The target is a PepSY domain-containing protein from Pseudomonadota, possibly a single domain of it. Its site combines a helix, several strands and nearby loops, with hydrophobic side chains set among charged and polar ones.

Target sequence: MKKITGIAITAWLLALSHALPVSASGDMCTVSMDQWQPRETLQAELEAKGWRIKKIESDDGCYEVYAITENGKRVEAYFNPKTFDLVKSKED

The binder is a nanobody (VHH), numbered sequentially along its chain, and starts as: QVQLVESGGGLVQVGGSLRLSCVVSGSVFSLSSVGWYRQAPGKRREMVADISSGGSTKYAGSVKGRFTISRDNAKKTSYLQMNNVKPEDTGVYYCRLEFLSDYWGQGTQVTVSS

Backbone model:
């Protein structure tokens, strides 16, 4: 007569607690390049608003616009390249 | 992502005062225009007041001299000071942020009791 001592297999371990990752990118905008609208479209919309565009660059995954606003204010403004949402600015 | 949160709505007596606030997050507030709109039941949403990024203001004729729009760019907040309120001021008040695109808040109810 034998007692079989059942060893509870505590198999497992690695409940993957998924904290959502903090953004791994340093980029301010996270838009795939194939979803970018043309920079010329952004320029035309800002000019229609009365902005005078000095230049438009790509920086931090955004369009970065150096311009004078309709109010005569000098700005360095960051736009989402898909939605053209205004993300950030530095104003003089 | 852009969010607008209105507050300060409620019940107010005829001739009373109320201050509405609109706090904006996720956008560059300082470069945008801010508008306040209202909608009474069965009516179209109408402009009440507007303040440009440069500080220029416009008012609907029905509120001119009674309402004052202002903005605080440091707090990313617009205010609508409603003085000497009338029954026709009853409605849902919406904040609108405008640059290239428009963003709307959820609205806050103002009810003027007679």
């Amino acid at each position: 007569m034998k007692k079989i001592t059942g060893i509870a297999i505590t198999a497992w371990l690695l409940a993957l607690s998924h904290a959502l990752p903090v953004s791994a990118s340093g980029d301010m905008c996270t838009v795939s390049m194939d979803q970018w609208q043309p920079r010329e479209t952004l320029q035309a919309e800002l000019e229609a608003k009365g902005w005078r565009i000095k230049k438009i660059e790509s920086d931090d995954g955004c369009y970065e616009v150096y311009a004078i606003t309709e109010n005569g204010k000098r700005v360095e403004a960051y736009f989402n390249p898909k939605t053209f949402d205004l993300v950030k600015s530095k104003e003089d | 992502q852009v969010q607008l949160v209105e507050s300060g709505g409620g019940l107010v007596q005829v001739g009373g005062s109320l201050r509405l606030s609109c706090v904006v997050s996720g956008s560059v507030f300082s470069l945008s225009s801010v508008g306040w709109y209202r909608q009474a039941p069965g009516k179209r949403r109408e402009m009440v007041a507007d303040i440009s990024s440069g500080g220029s203001t416009k008012y609907a004729g029905s509120v001119k001299g009674r309402f004052t729009i202002s903005r605080d760019n440091a707090k990313k907040t617009s205010y609508l000071q409603m003085n000497n309120v009338k029954p026709e001021d009853t409605g849902v008040y919406y904040c609108r942020l405008e640059f290239l695109s428009d963003y709307w808040g959820q609205g806050t109810q103002v009810t003027v009791s007679s």

All structures and outcomes here come from computation, and none has been measured in an experiment. In the starting design, F99 of the binder's CDR3 lies against target L46, K49, W51, F79 and L86. Beside it, L100 rests on target E45 and L46, and Y103 hydrogen-bonds to target D85. In CDR1, V28 meets target L86, K88 and S89, S30 hydrogen-bonds to target E91, and L31 touches target W51, L86 and E91. CDR2 adds a hydrogen bond from S53 to target N71. Each candidate mutates the running best, which at first is this design.

Candidate 1, G26R/L100F, is a far poorer predicted binder than the start. G26 in CDR1 has no lasting contact, while L100 sits on target helix residues E45 and L46. The mutant cannot be placed reliably on the target, so either the added charge or the bulkier ring could be responsible.

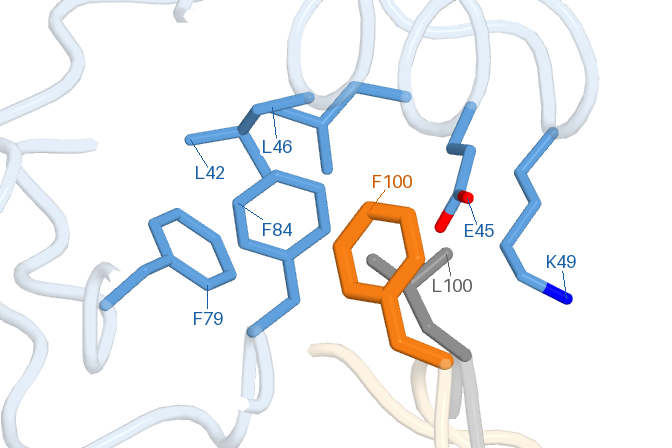
L100F near target E45, L46, K49 and F79, with the old side chain in gray, the new one in orange and target residues in blue. These views use one predicted model apiece and draw its polar contacts as dashes; some don't hold up in repeat predictions, and the text doesn't count them.

Candidate 2, S30D/L100F, is expected to hurt badly. No dependable binding geometry emerges. Aspartate would put a negative charge where S30 hydrogen-bonds to the target's acidic E91, a plausible source of repulsion, but L100F is shared with candidate 1 and may be enough by itself.

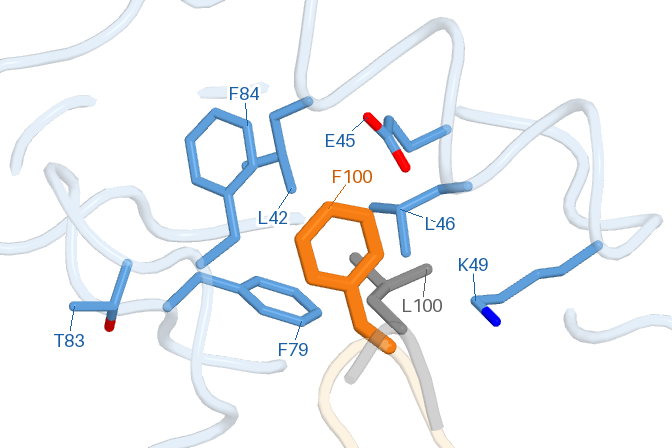
L100F among target L42, E45, L46, F79 and F84.

Candidate 3 brings S53D/Y103L, and predicted binding is much poorer. Leucine cannot keep the hydrogen bond from Y103 to target D85, and aspartate replaces the partner of target N71 with an acid close to target E70. Both explanations are inferences, since the modelled complex is uncertain.

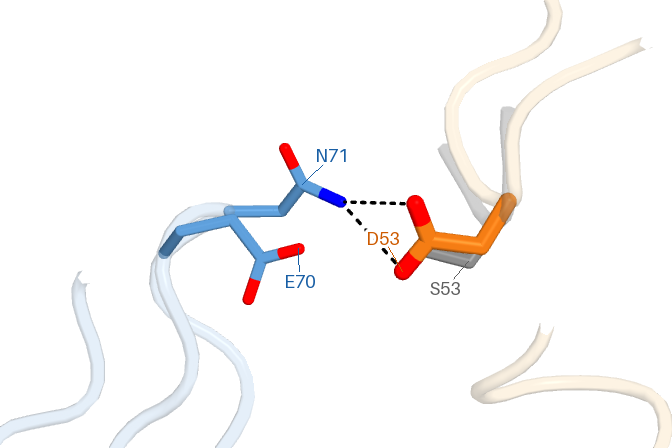
S53D beside target E70 and N71.

Candidate 4, G54R/L100W, is a much poorer predicted binder. G54 in CDR2 only grazes target N71, and L100 lies against the target helix. Both replacements are far larger and may not fit, though there is no trustworthy pose to show a clash.

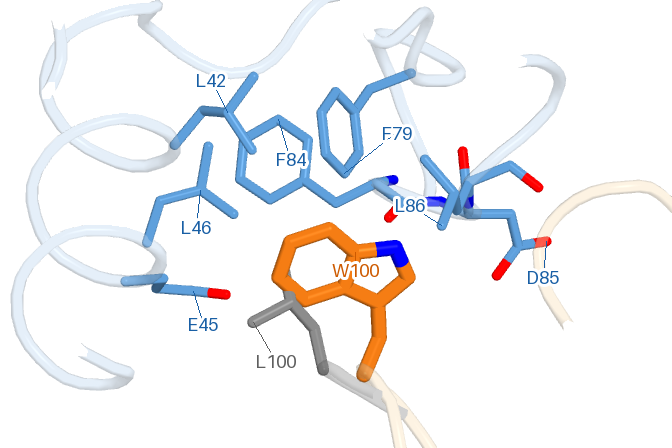
L100W laid onto the earlier design's pose, with target E45, L46, F79 and L86.

Candidate 5, S32L/S53T, is expected to help and becomes the running best. In CDR2, T53 keeps the hydrogen bond to target N71 and adds one to E70. Threonine retains serine's hydroxyl, and its branching may hold that group in a useful orientation. In CDR1, L32 brushes target L86 where serine had no stable contact, while binder L31 loses touch with target E91. Neither mutation can be credited alone.

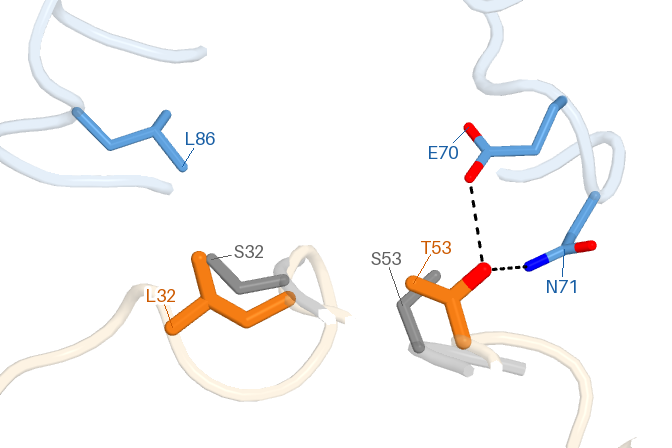
S53T and S32L with target E70, N71 and L86.

With T53N/F99Y, candidate 6 is a far poorer predicted binder than the new running best. Its placement is unresolved. Asparagine changes the shape of the group facing target E70 and N71, and tyrosine brings a hydroxyl toward target L46, W51, F79 and L86. Burying a polar group in such greasy surroundings may be costly.

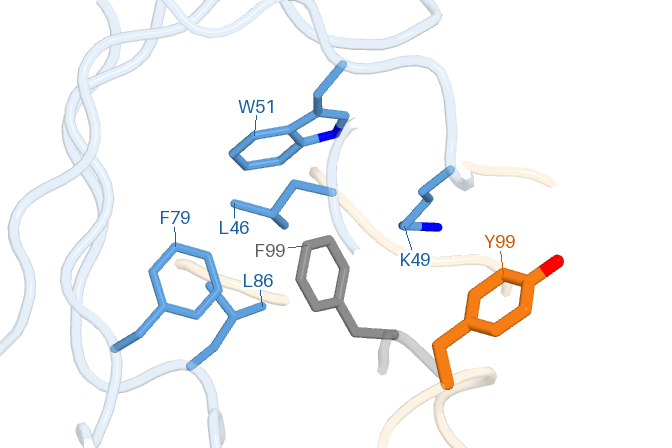
F99Y superimposed on the earlier pose, amid target L46, K49, W51, F79 and L86.

Candidate 7, S30Y/S33A/T53S, is expected to hurt greatly. Y30 trades serine's hydrogen bond to target E91 for packing against K73 and E91. Binder position 33 stays out of steady contact, S53 still bonds to target E70 and N71, and L100 picks up contact with target L46. These contacts do not explain so large a loss.

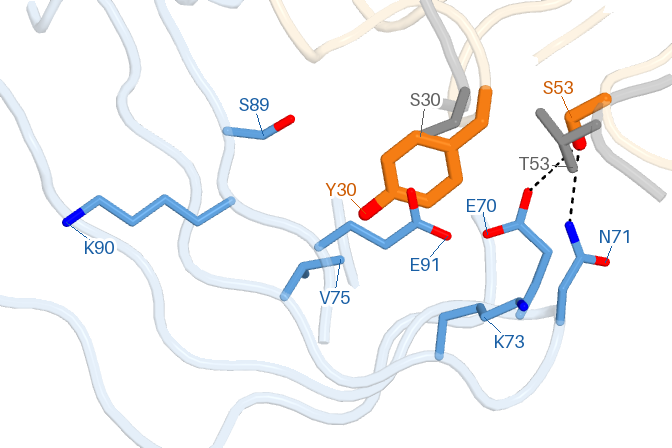
S30Y and T53S with target E70, N71, K73, V75 and E91.

Candidate 8, V28F/S30Y, is a better predicted binder, and both mutations are carried forward. F28 keeps valine's contacts with target L86 and K88 and also reaches V87. Y30 lies across target V75, S89 and E91 and hydrogen-bonds to the E91 backbone. Elsewhere, binder L100 gains contact with target L46, and S101 loses a hydrogen bond to target D85. The two rings plausibly cover the target's strands more fully than the small residues did. Since S30Y also appears in candidate 7, it does not ensure a gain by itself.

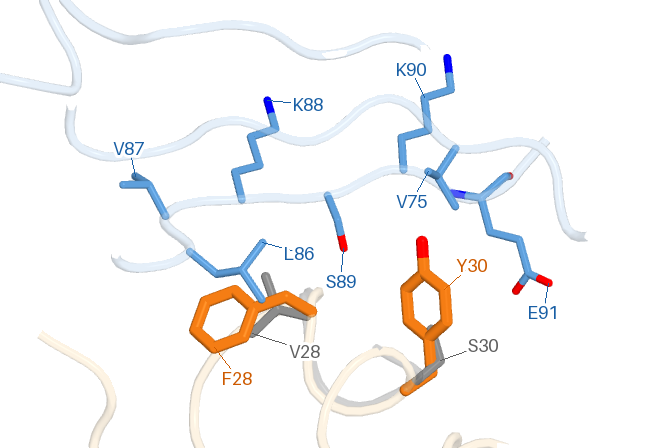
V28F and S30Y against target V75, L86, V87, K88, S89 and E91.

In candidate 9, Y30T/F99I is expected to hurt severely. It removes one ring from target V75, S89 and E91 and another from the hydrophobic patch around target W51. The smaller, branched replacements may leave both surfaces poorly covered, but the prediction settles on no clear arrangement.

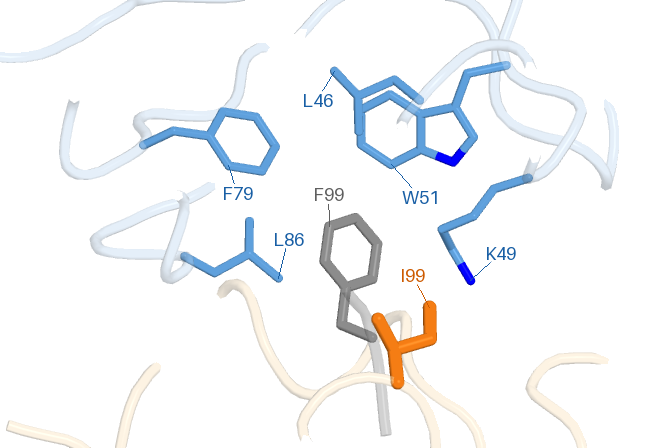
F99I overlaid on the earlier pose, with target L46, W51, F79 and L86.

Candidate 10, Y30W/S101D, gives a much poorer predicted binder. Its new contacts cannot be read with confidence. Tryptophan may be too large for the place Y30 occupies on the target strands, and S101 in CDR3, which skims target T83 and D85, becomes an acid that D85 could repel.

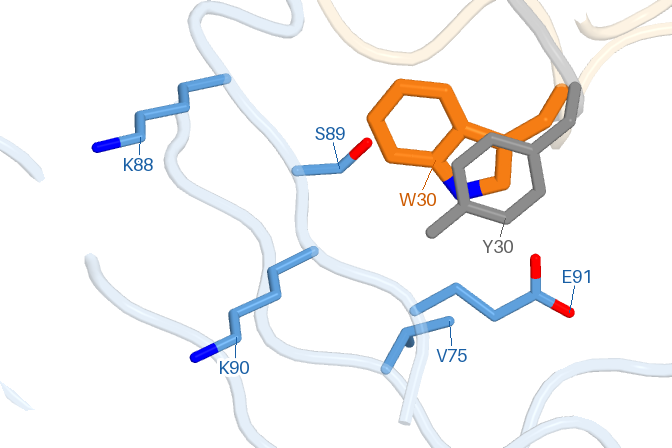
Y30W placed on the earlier pose, near target V75, S89 and E91.

Candidate 11 carries S27Y/Y30E, which is expected to hurt a great deal. In CDR1, Y27 keeps a hydrogen bond from its backbone to target S89 but loses the one serine made to that residue's backbone. E30 gives up tyrosine's packing and sits close to the like charge of target E91. Binder F99 also loses contact with target L86. Gains in CDR3, with L100 reaching target F79, S101 bonding to target D85 and Y103 to the target L86 backbone, evidently do not compensate.

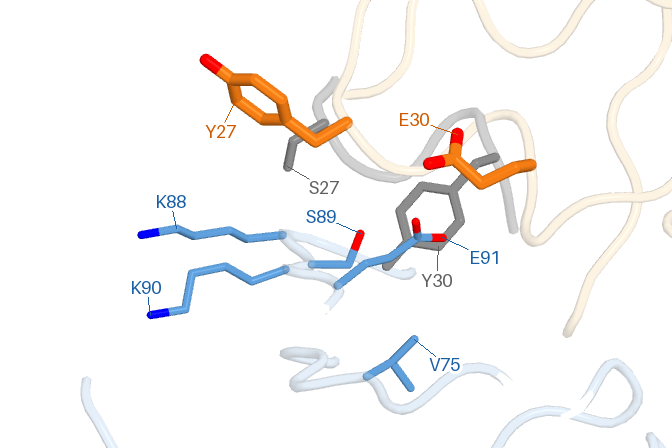
Y30E and S27Y alongside target V75, K88, S89 and E91.

Predicted binding is far poorer for candidate 12, L31A/Y103V. In the running best, L31 nestles against target W51 and L86, and Y103 both leans on and hydrogen-bonds to target D85. Shortening the two side chains probably forfeits these interactions, although no reliable complex is available to confirm it.

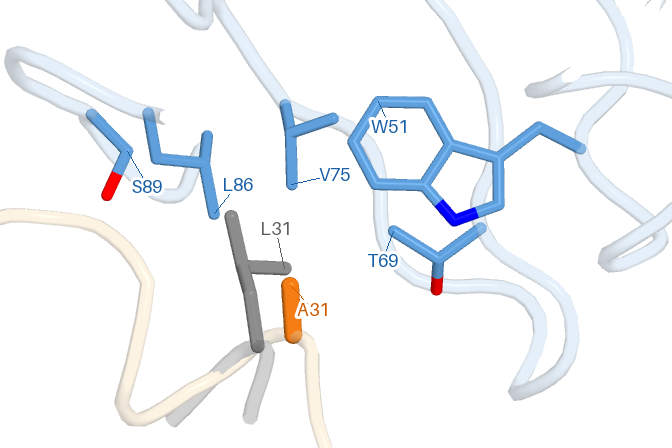
L31A set onto the earlier pose, with target W51, T69, V75 and L86.

Candidate 13, S27I/Y30S/F99W, is expected to hurt heavily. Isoleucine lacks the hydroxyl that S27 offers the target S89 backbone, serine cannot cover the surface Y30 does, and tryptophan may overfill the space F99 occupies beside target W51 and F79. With the binding mode in doubt, these effects cannot be separated.

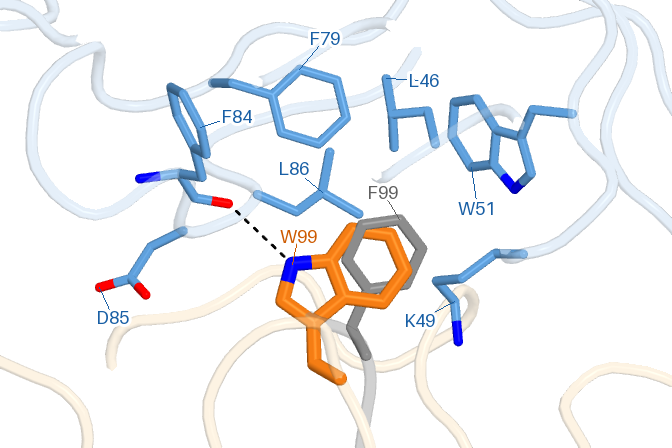
F99W among target L46, K49, W51, F79 and L86.

Y30H/F99R makes candidate 14 a far poorer predicted binder. No convincing pose is found. Arginine would carry a charge into the largely hydrophobic surroundings of F99, close to the positive target K49, while histidine offers the target strands a smaller, more polar ring.

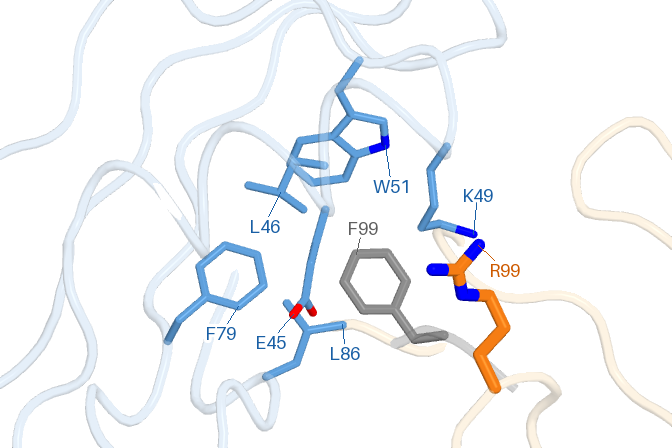
F99R laid over the earlier pose, with target E45, L46, K49, W51 and F79.

Candidate 15, S101P/Y103F, is expected to hurt substantially. Phenylalanine keeps the ring of Y103 but lacks the hydroxyl for bonding to target D85. S101 makes only glancing contact with target T83 and D85, yet proline there could reshape CDR3. The modelled interface is too uncertain to distinguish these possibilities.

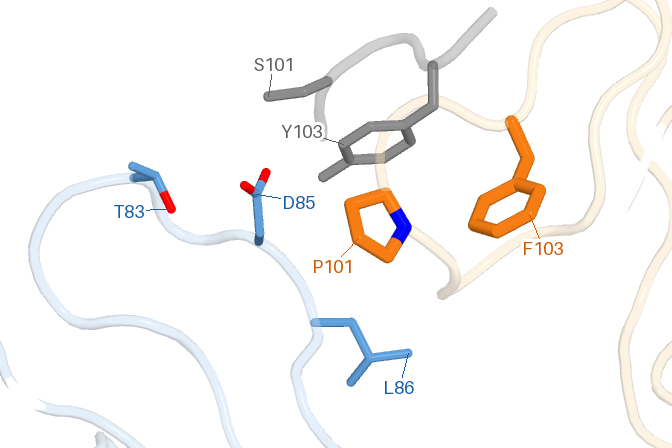
Y103F and S101P next to target T83, D85 and L86.

Candidate 16, S27I/Y30Q/L100V, is a much poorer predicted binder. It has no well-defined position on the target. The mutations remove the hydroxyl facing target S89, replace the ring on target V75 and E91 with a flexible amide, and shorten the side chain lying on target E45, L46 and K49. Any of these could contribute.

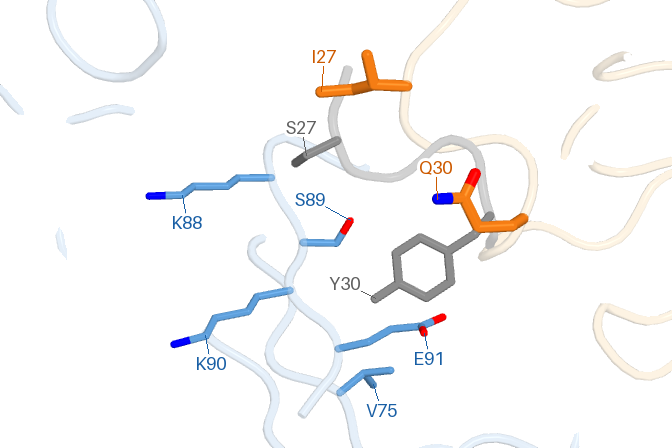
Y30Q and S27I with target V75, K88, S89 and E91.

Candidate 17, Y30F/K58N/E98S, is expected to help and takes over as the running best. F30 keeps tyrosine's contacts with target V75, S89 and E91 and adds K73. The hydrogen bond to the target E91 backbone is gone, as is the one from the binder's S27 backbone to target S89, which suggests that the ring matters more than its hydroxyl. Binder positions 58 in CDR2 and 98 in CDR3 make no persistent contact before or after, but they could act indirectly, so the gain cannot be assigned to Y30F alone.

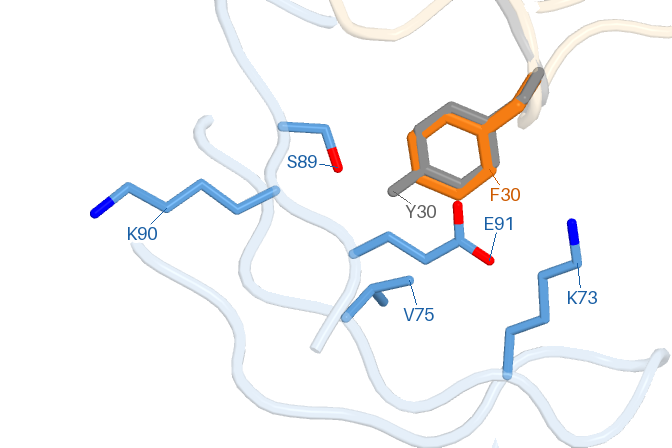
Y30F against target K73, V75, S89 and E91.

Candidate 18, L31Y/T53K/G54N, is a far poorer predicted binder than candidate 17. Tyrosine may crowd the spot where L31 meets target W51 and L86. Lysine removes the hydroxyl facing target E70 and N71, and asparagine adds bulk where glycine only just reaches target N71. No credible pose emerges to test these ideas.

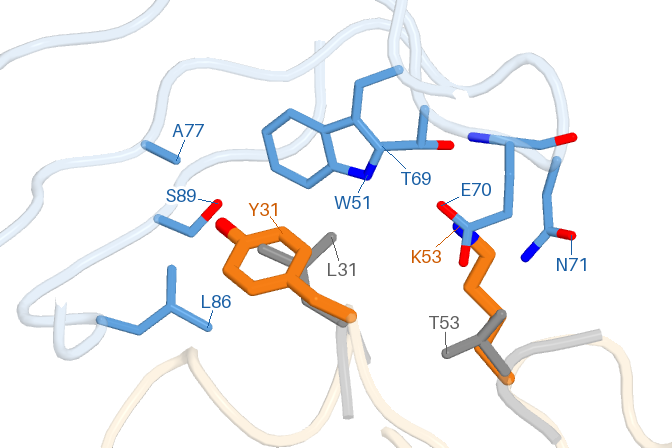
L31Y and T53K mapped onto the earlier pose, with target W51, E70, N71 and L86.

The best design overall is candidate 17, which differs from the start by V28F/S30F/S32L/S53T/K58N/E98S. It is a far better predicted binder than the starting nanobody, and its interface is modelled with confidence.

Final sequence: QVQLVESGGGLVQVGGSLRLSCVVSGSFFFLLSVGWYRQAPGKRREMVADISTGGSTNYAGSVKGRFTISRDNAKKTSYLQMNNVKPEDTGVYYCRLSFLSDYWGQGTQVTVSS

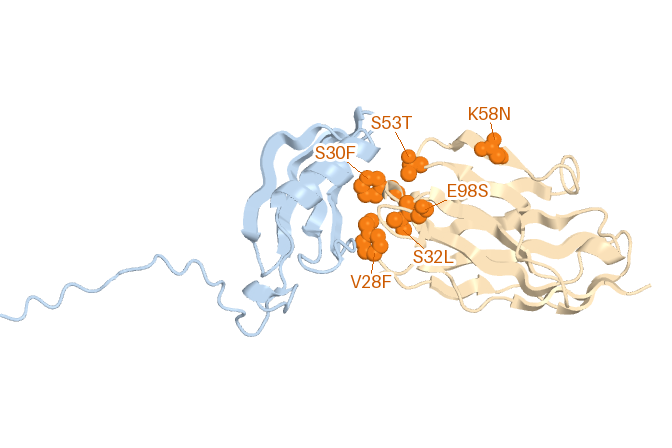
The whole final complex, with the target in pale blue, the binder in pale orange and side chains that differ from the start as orange spheres.

Against this target, the predictions favor a hydrophobic center with hydroxyl groups around it. Binder F99 covers target L46, K49, W51, F79 and L86, flanked by L31 on target W51 and L86 and by L100 on the target helix. Every candidate that changes one of these three fares much worse, though always with other mutations present. Along the target strands, the favored design uses phenylalanine at binder positions 28 and 30, with tyrosine also workable at 30 alongside F28. The favored polar contacts run from S27 to the target S89 backbone, from T53 to target E70 and N71, and from Y103 to target D85.

With the same caution about combined mutations, the predictions argue against acids at binder positions 30, 53 and 101, which lie near target E91, E70 and D85 respectively. They also disfavor enlarging or shrinking L31, F99 or L100, adding polarity at 99, and giving up the hydroxyl at 53 or 103.